# Side-chain changes in a nanobody directed at a bacterial cupin

The target is a bacterial cupin, with the sequence: MAKSKVMIDNSRTRVTEWIFEPGEETGQHIHEYDYVVVPMEDGVLKIIDEDGSTTFSELKKGISYFKKKGVNHNVINNNKFPYSFIEIELK

The starting nanobody, numbered sequentially rather than by an antibody scheme, is: QLQLVESGGGLVQAGGSMRLSCAASRNIDQLEMGWHRQAPGKQRELVAKILKEFIEYADSVKGRFTISRDNTKNTVYLQMNSLKVEDTAVYYCAADDAILGKKYWGQGTQVTVSS

The predicted pose of the binder on its target:
Amino acid sequence: MAKSKVMIDNSRTRVTEWIFEPGEETGQHIHEYDYVVVPMEDGVLKIIDEDGSTTFSELKKGISYFKKKGVNHNVINNNKFPYSFIEIELK
Amino acid sequence: QLQLVESGGGLVQAGGSMRLSCAASRNIDQLEMGWHRQAPGKQRELVAKILKEFIEYADSVKGRFTISRDNTKNTVYLQMNSLKVEDTAVYYCAADDAILGKKYWGQGTQVTVSS
């Protein structure tokens, strides 16, 4: 299982670093807040949606993106190297 | 906006080979590209997908089909070998942007495998 390290958690935001060894995953989960992802490295994640469908997603170091709350997925480090990203939840 | 145009379909004898092409209207480097198919009376199903070195195939086509891409031509290919009658379907090119949550489809190309 991927490790999570909460860096900030206040009334407005929660900032978490996710750290994955190769093949590690978050497990299926539902996002309760809108959130921003900030990749810490270039790499590819495998995303498993709630219906079991999969998608590969290429991330670029420092190129952030936004997702609305309600996303239900499992995120897997599909790289052959350790991978990490920062997740910023907007309460 | 992304437009995808398939070509290369047609009629082929069982045991034969065929190559499909999918031309994209813009750069596809960071997109997962793939092929899906829909046989008469069936739901559309994944055939193959590719993002960089990461490739997945449906079990029914493993060892017979090969997906590839030429990013300099913004084109994705599906090489289909050892074709079977059950491979008969409309084949659709797809692009998936998981970051934006958008999926793009081509119009489809018919592949008919005769016995």

All structures and all gains or losses in binding described here are computed predictions, unconfirmed by experiment.

## Trial 1: L100→K

L100→K, in the binder's CDR3 loop, leaves the modelled interaction about as strong as that of the starting design, which serves as the reference. The leucine only grazes target K67, and the lysine finds no lasting partner. A side chain so loosely engaged probably has little to lose, even when it goes from hydrophobic to positively charged. The change is not kept.

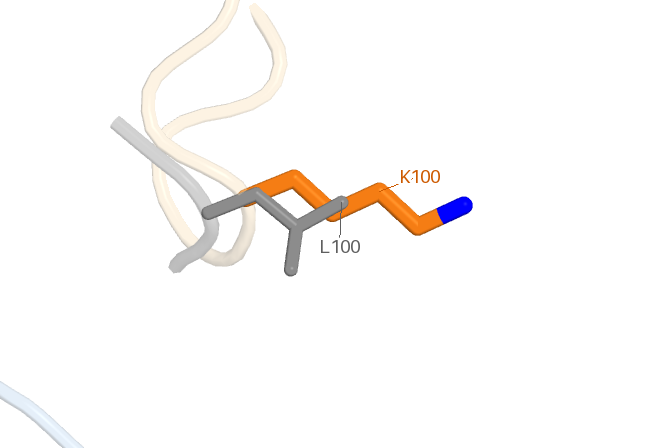
L100→K, with the old side chain in gray and the new in orange; target residues, blue in the close-ups, are too distant to be drawn here. Throughout, dashed lines are the polar contacts of just the one model drawn; some don't hold up in repeat predictions, and the text doesn't count them.

## Trial 2: F54→W

With F54→W in CDR2, the modelled interaction gets much weaker. In the reference, the phenylalanine ring rests against target V44 and F56, both in strands, and N78, in a loop. The tryptophan variant cannot be placed reliably on the target, so its contacts are unknown. The larger double ring may be hard to accommodate on this patch. The reference keeps its phenylalanine.

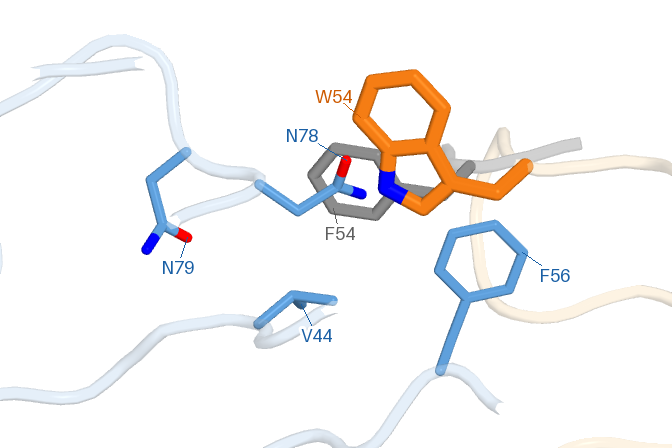
F54→W, shown with target V44, F56, N78 and N79.

## Trial 3: G101→D

The CDR3 change G101→D strengthens the modelled interaction. Glycine, having no side chain, makes only marginal contact with target K67, whereas aspartate forms a salt bridge with it. The likely source of the gain is this pairing of opposite charges, at a lysine that the loop already holds through backbone hydrogen bonds. The variant becomes the reference.

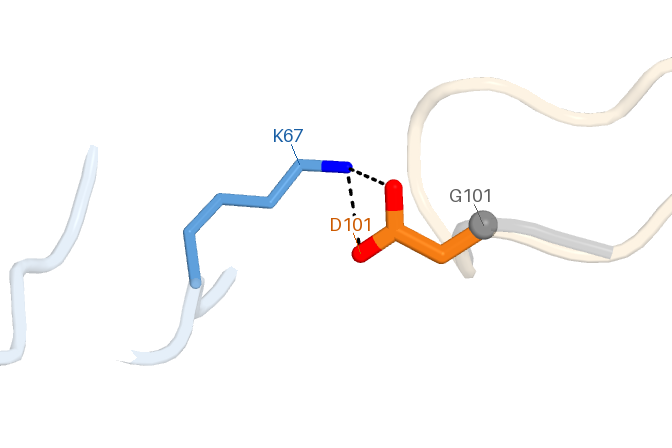
G101→D, shown with target K67.

## Trial 4: D96→V

The modelled interaction gets stronger with D96→V, also in CDR3. Aspartate lies against target T55, while valine hardly reaches it, so the contacts do not explain the gain. One possibility is that a carboxylate without a charged partner is costly to shield from water, a cost that valine avoids. The new reference carries D96→V/G101→D.

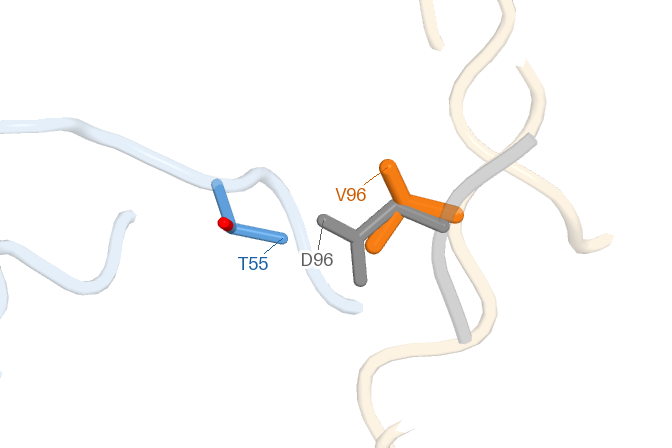
D96→V, shown with target T55.

## Trial 5: I55→F

I55→F, in CDR2, makes no appreciable difference to the modelled interaction. Isoleucine only brushes target F56, and the larger phenylalanine does no more. Although both of its neighbours in the binder sit firmly against the target, this position seems poorly placed to turn an aromatic ring into useful packing. Isoleucine stays.

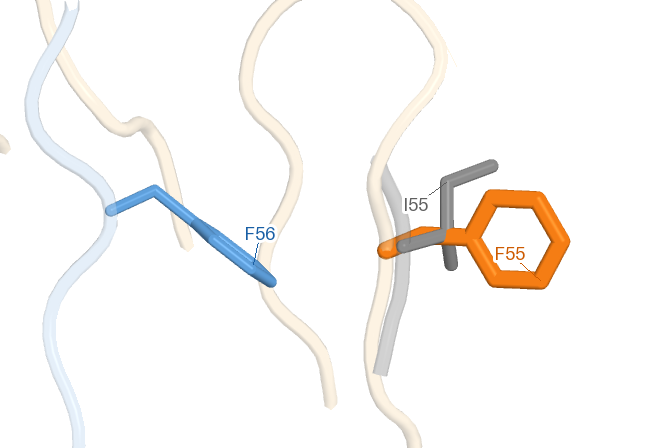
I55→F, shown with target F56.

## Trial 6: F54→W

F54→W, now made in the reference carrying D96→V/G101→D, weakens the modelled interaction. This time the variant can be placed, and tryptophan meets the same target residues as phenylalanine: V44, F56 and N78. Having the same neighbours does not guarantee an equally good fit, and the bulkier indole presumably matches their surface less well. The loss is smaller than in trial 2, but the change is again dropped.

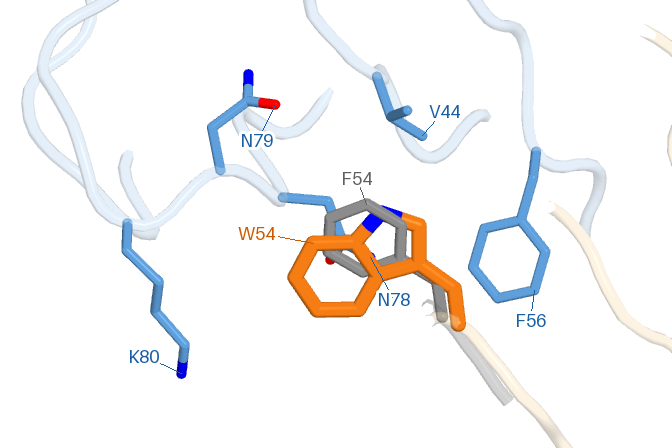
F54→W, shown with target V44, F56, N78, N79 and K80.

## Trial 7: I99→N

A weaker modelled interaction follows from I99→N in CDR3. Isoleucine leans on target Y65, and its backbone forms a hydrogen bond to target K67. Asparagine still touches Y65 but lacks the K67 bond, instead making hydrogen bonds to target S57 and the backbone of target E58. An amide must give up bonds to water to enter an interface, and the new bonds may not repay that cost. The change is discarded.

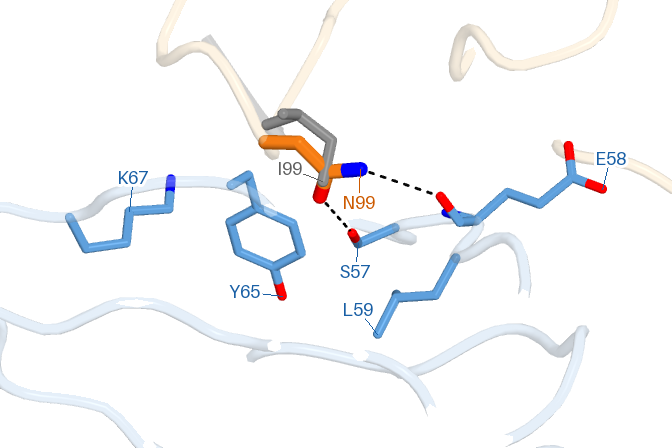
I99→N, shown with target S57, E58, L59, Y65 and K67.

## Trial 8: E56→S

E56→S, in CDR2, makes the modelled interaction much weaker. The binder's glutamate forms a salt bridge with target K46, hydrogen-bonds to target T54 and lies along target F56. Serine maintains none of these contacts. Its hydroxyl can form hydrogen bonds, but it has no charge and is probably too short to reach the same partners. Glutamate is retained.

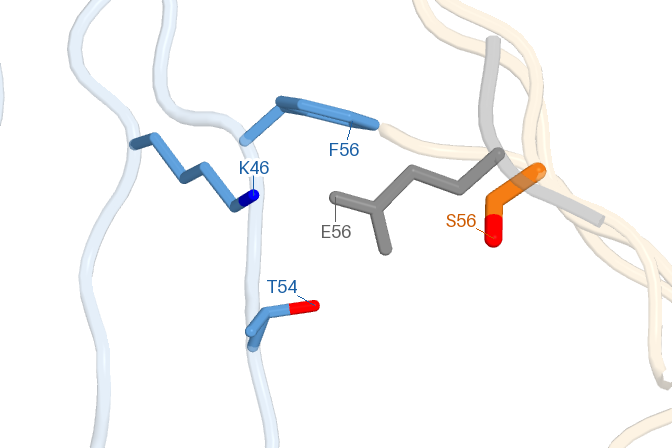
E56→S, shown with target K46, T54 and F56.

## Trial 9: E32→L

In CDR1, E32→L greatly weakens the modelled interaction. The glutamate sits against target T55 and F56 and makes a hydrogen bond to the backbone of F56. With leucine, no dependable arrangement of the complex emerges. Leucine offers comparable bulk but no hydrogen-bond acceptor, which suggests that the polar link to the target strand matters beyond simply filling the space. The reference is unchanged.

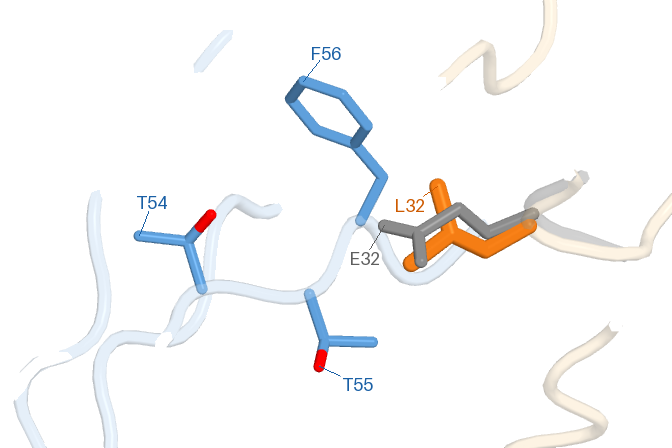
E32→L, with the variant laid onto the earlier design's pose beside target T54, T55 and F56.

## Trial 10: I99→T

The modelled interaction holds roughly steady with I99→T in CDR3. Threonine preserves the contact with target Y65, though the backbone hydrogen bond to target K67 disappears. That bond therefore seems dispensable, and its loss alone is unlikely to account for the asparagine result. Threonine branches like isoleucine and has a methyl group, which may provide enough nonpolar surface for the tyrosine. The reference keeps isoleucine.

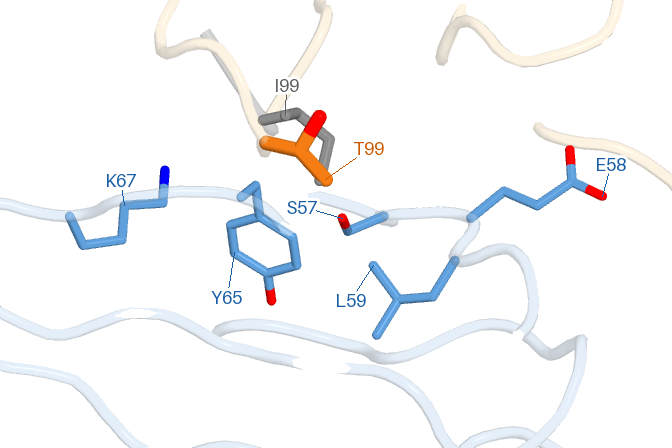
I99→T, shown with target S57, E58, L59, Y65 and K67.

## Trial 11: F54→M

After F54→M in CDR2, the modelled interaction is much weaker. Methionine reaches target V44, F56 and N78 as phenylalanine does, but nearby the hydrogen bond from binder E56 to target T54 is lost. A flexible chain may be a poor substitute for a flat, rigid ring, both in covering the patch and in keeping neighbouring binder residues aligned. The change is not adopted.

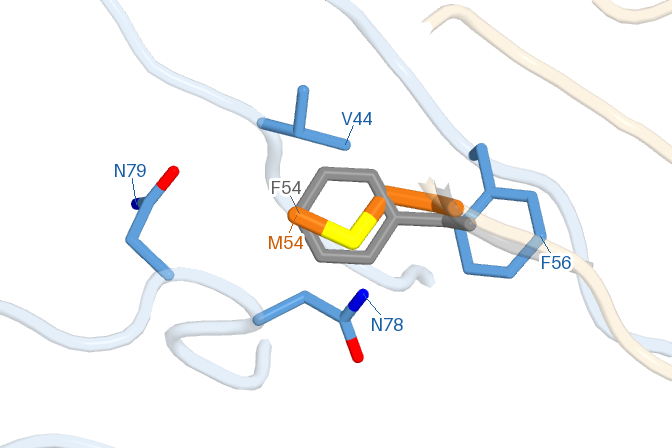
F54→M, shown with target V44, F56, N78 and N79.

## Trial 12: L51→F

L51→F, in CDR2, sharply weakens the modelled interaction. The reference leucine fits along target F56, S57 and E58, consecutive residues of one strand. The phenylalanine variant has no well-defined position on the target, so the cause can only be inferred. Both residues are hydrophobic, but the broad ring may need more room than the strand allows. Leucine remains.

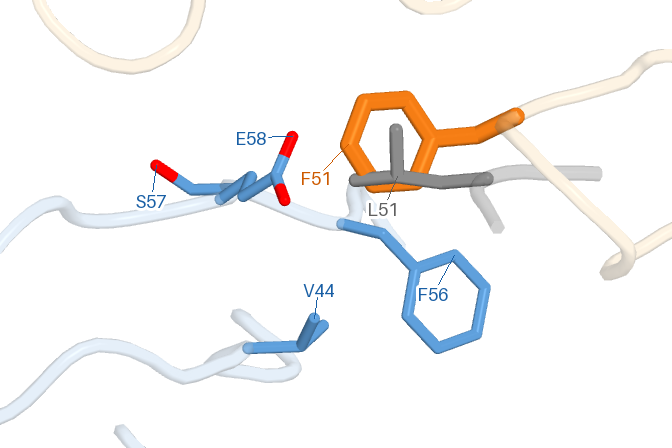
L51→F, shown with target V44, F56, S57 and E58.

## Trial 13: K49→S

The modelled interaction becomes far weaker with K49→S in CDR2. Lysine hydrogen-bonds to both the backbone and the side chain of target T54, and lies against target T54 and F56. With serine, the placement of the binder is uncertain. Lysine combines a long hydrocarbon stem with a tip that donates hydrogen bonds, and serine probably cannot span the same distance. The reference retains lysine.

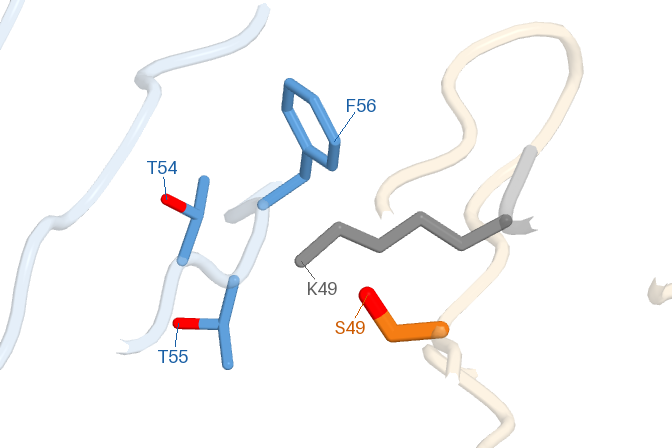
K49→S, shown with target T54, T55 and F56.

## Trial 14: I99→L

With I99→L in CDR3, the modelled interaction is essentially unchanged. Leucine reproduces both the packing against target Y65 and the backbone hydrogen bond to target K67. The two isomers differ in where they branch, and this part of the target appears to accept either shape. With no predicted gain, the change is set aside.

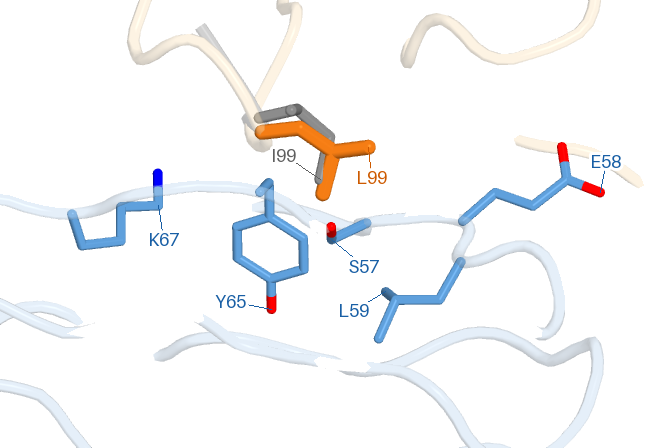
I99→L, shown with target S57, E58, L59, Y65 and K67.

## Trial 15: L51→I

L51→I, in CDR2, leaves the modelled interaction much weaker. Leucine rests on target F56, S57 and E58, whereas the isoleucine variant yields no trustworthy geometry from which to read contacts. Size and hydrophobicity are nearly the same, but the branch moves closer to the backbone. Together with the phenylalanine result, this points to a strict demand on shape, in contrast to binder position 99. The change is dropped.

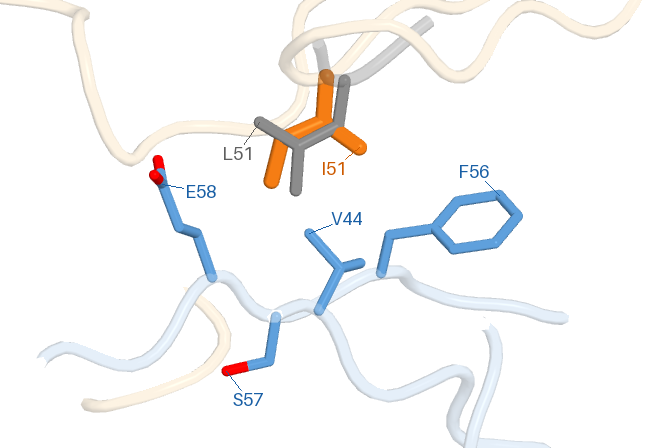
L51→I, shown with target V44, F56, S57 and E58.

## Trial 16: F54→I

The CDR2 change F54→I weakens the modelled interaction. Isoleucine stays in contact with target V44 and F56 but no longer reaches target N78. Elsewhere, binder L51 gains contact with target V44, binder E32 stops packing against target F56, and binder E56 loses its hydrogen bond to target T54. The smaller side chain seems to let the interface settle into a less favorable arrangement. Phenylalanine stays.

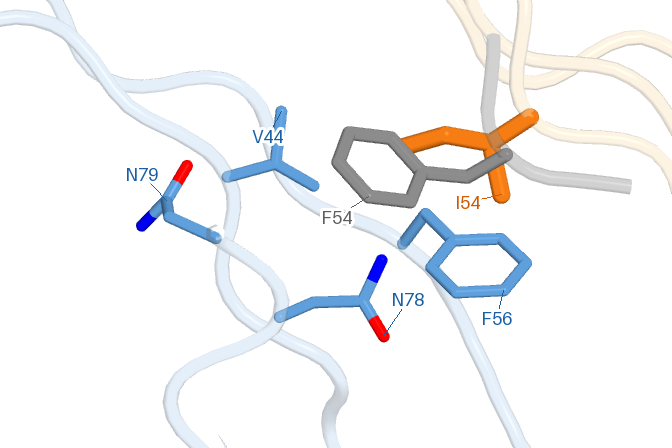
F54→I, shown with target V44, F56, N78 and N79.

## Trial 17: I99→P

I99→P, in CDR3, makes the modelled interaction stronger. Proline keeps the contact with target Y65 and gives up the backbone hydrogen bond to target K67. Threonine does the same without any gain, so contacts alone do not explain the result. Proline's ring restricts the backbone and may hold the loop in a suitable shape while presenting a nonpolar face to the tyrosine. The reference now carries D96→V/I99→P/G101→D.

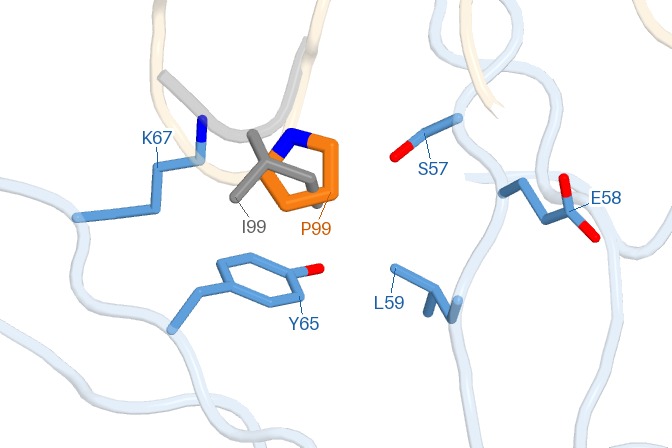
I99→P, shown with target S57, E58, L59, Y65 and K67.

## Trial 18: E32→K

E32→K, in CDR1, gives a much weaker modelled interaction. Glutamate lies against target T55 and F56 and hydrogen-bonds to the F56 backbone, while the lysine variant cannot be positioned with confidence. Lysine reverses the charge and, like leucine, cannot accept a hydrogen bond through its side chain. Both results are consistent with a need for an acceptor here. The change is not kept.

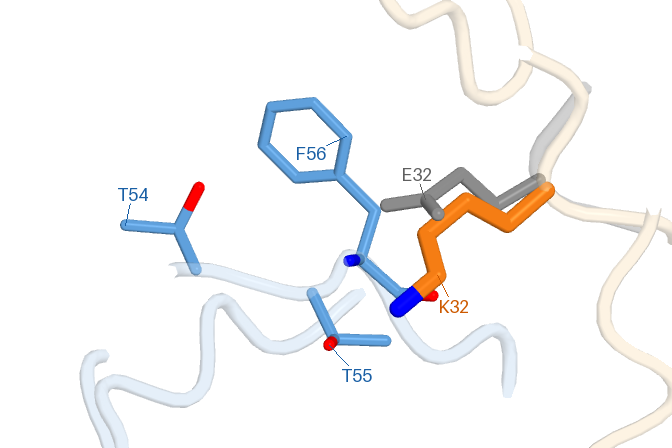
E32→K, with the variant laid onto the earlier design's pose beside target T54, T55 and F56.

## The final design

The best design of the series is that of trial 17, carrying D96→V/I99→P/G101→D, all in CDR3. Its modelled interaction is much stronger than that of the starting design, and its interface is predicted with confidence.

Its sequence is: QLQLVESGGGLVQAGGSMRLSCAASRNIDQLEMGWHRQAPGKQRELVAKILKEFIEYADSVKGRFTISRDNTKNTVYLQMNSLKVEDTAVYYCAAVDAPLDKKYWGQGTQVTVSS

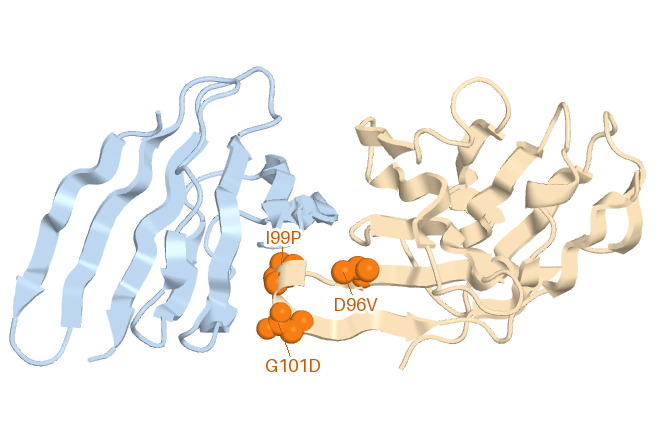
The whole final complex, with the target in pale blue, the binder in pale orange and the side chains that differ from the start as orange spheres.

## What this target wants from a binder

The predictions favor long polar side chains along the target strand from T54 to E58. Binder E32 bonds to the backbone of target F56, while binder K49 and E56 bond to target T54. The earlier salt bridge between binder E56 and target K46 is absent from the final model, so that glutamate's value may not rest on charge alone. Farther along, binder K52 pairs with target E58 and binder Q30 touches target E58 and K60, though no trial tests either position.

Around target F56, the predictions favor specific hydrophobic shapes: leucine at binder position 51, and phenylalanine at binder position 54, where the ring also covers target V44 and N78.

CDR3 allows more latitude. The favored binder residues are aspartate at 101 to pair with target K67, proline at 99 against target Y65, and valine rather than aspartate at 96. The changes tried at the lightly engaged binder positions 55 and 100 make little predicted difference.

The predictions argue against shortening binder K49 or E56 to serine, removing the acceptor at binder E32, and placing asparagine at binder position 99 despite its new hydrogen bonds. They also disfavor every hydrophobic substitute tried for binder L51 and F54, however conservative it looks.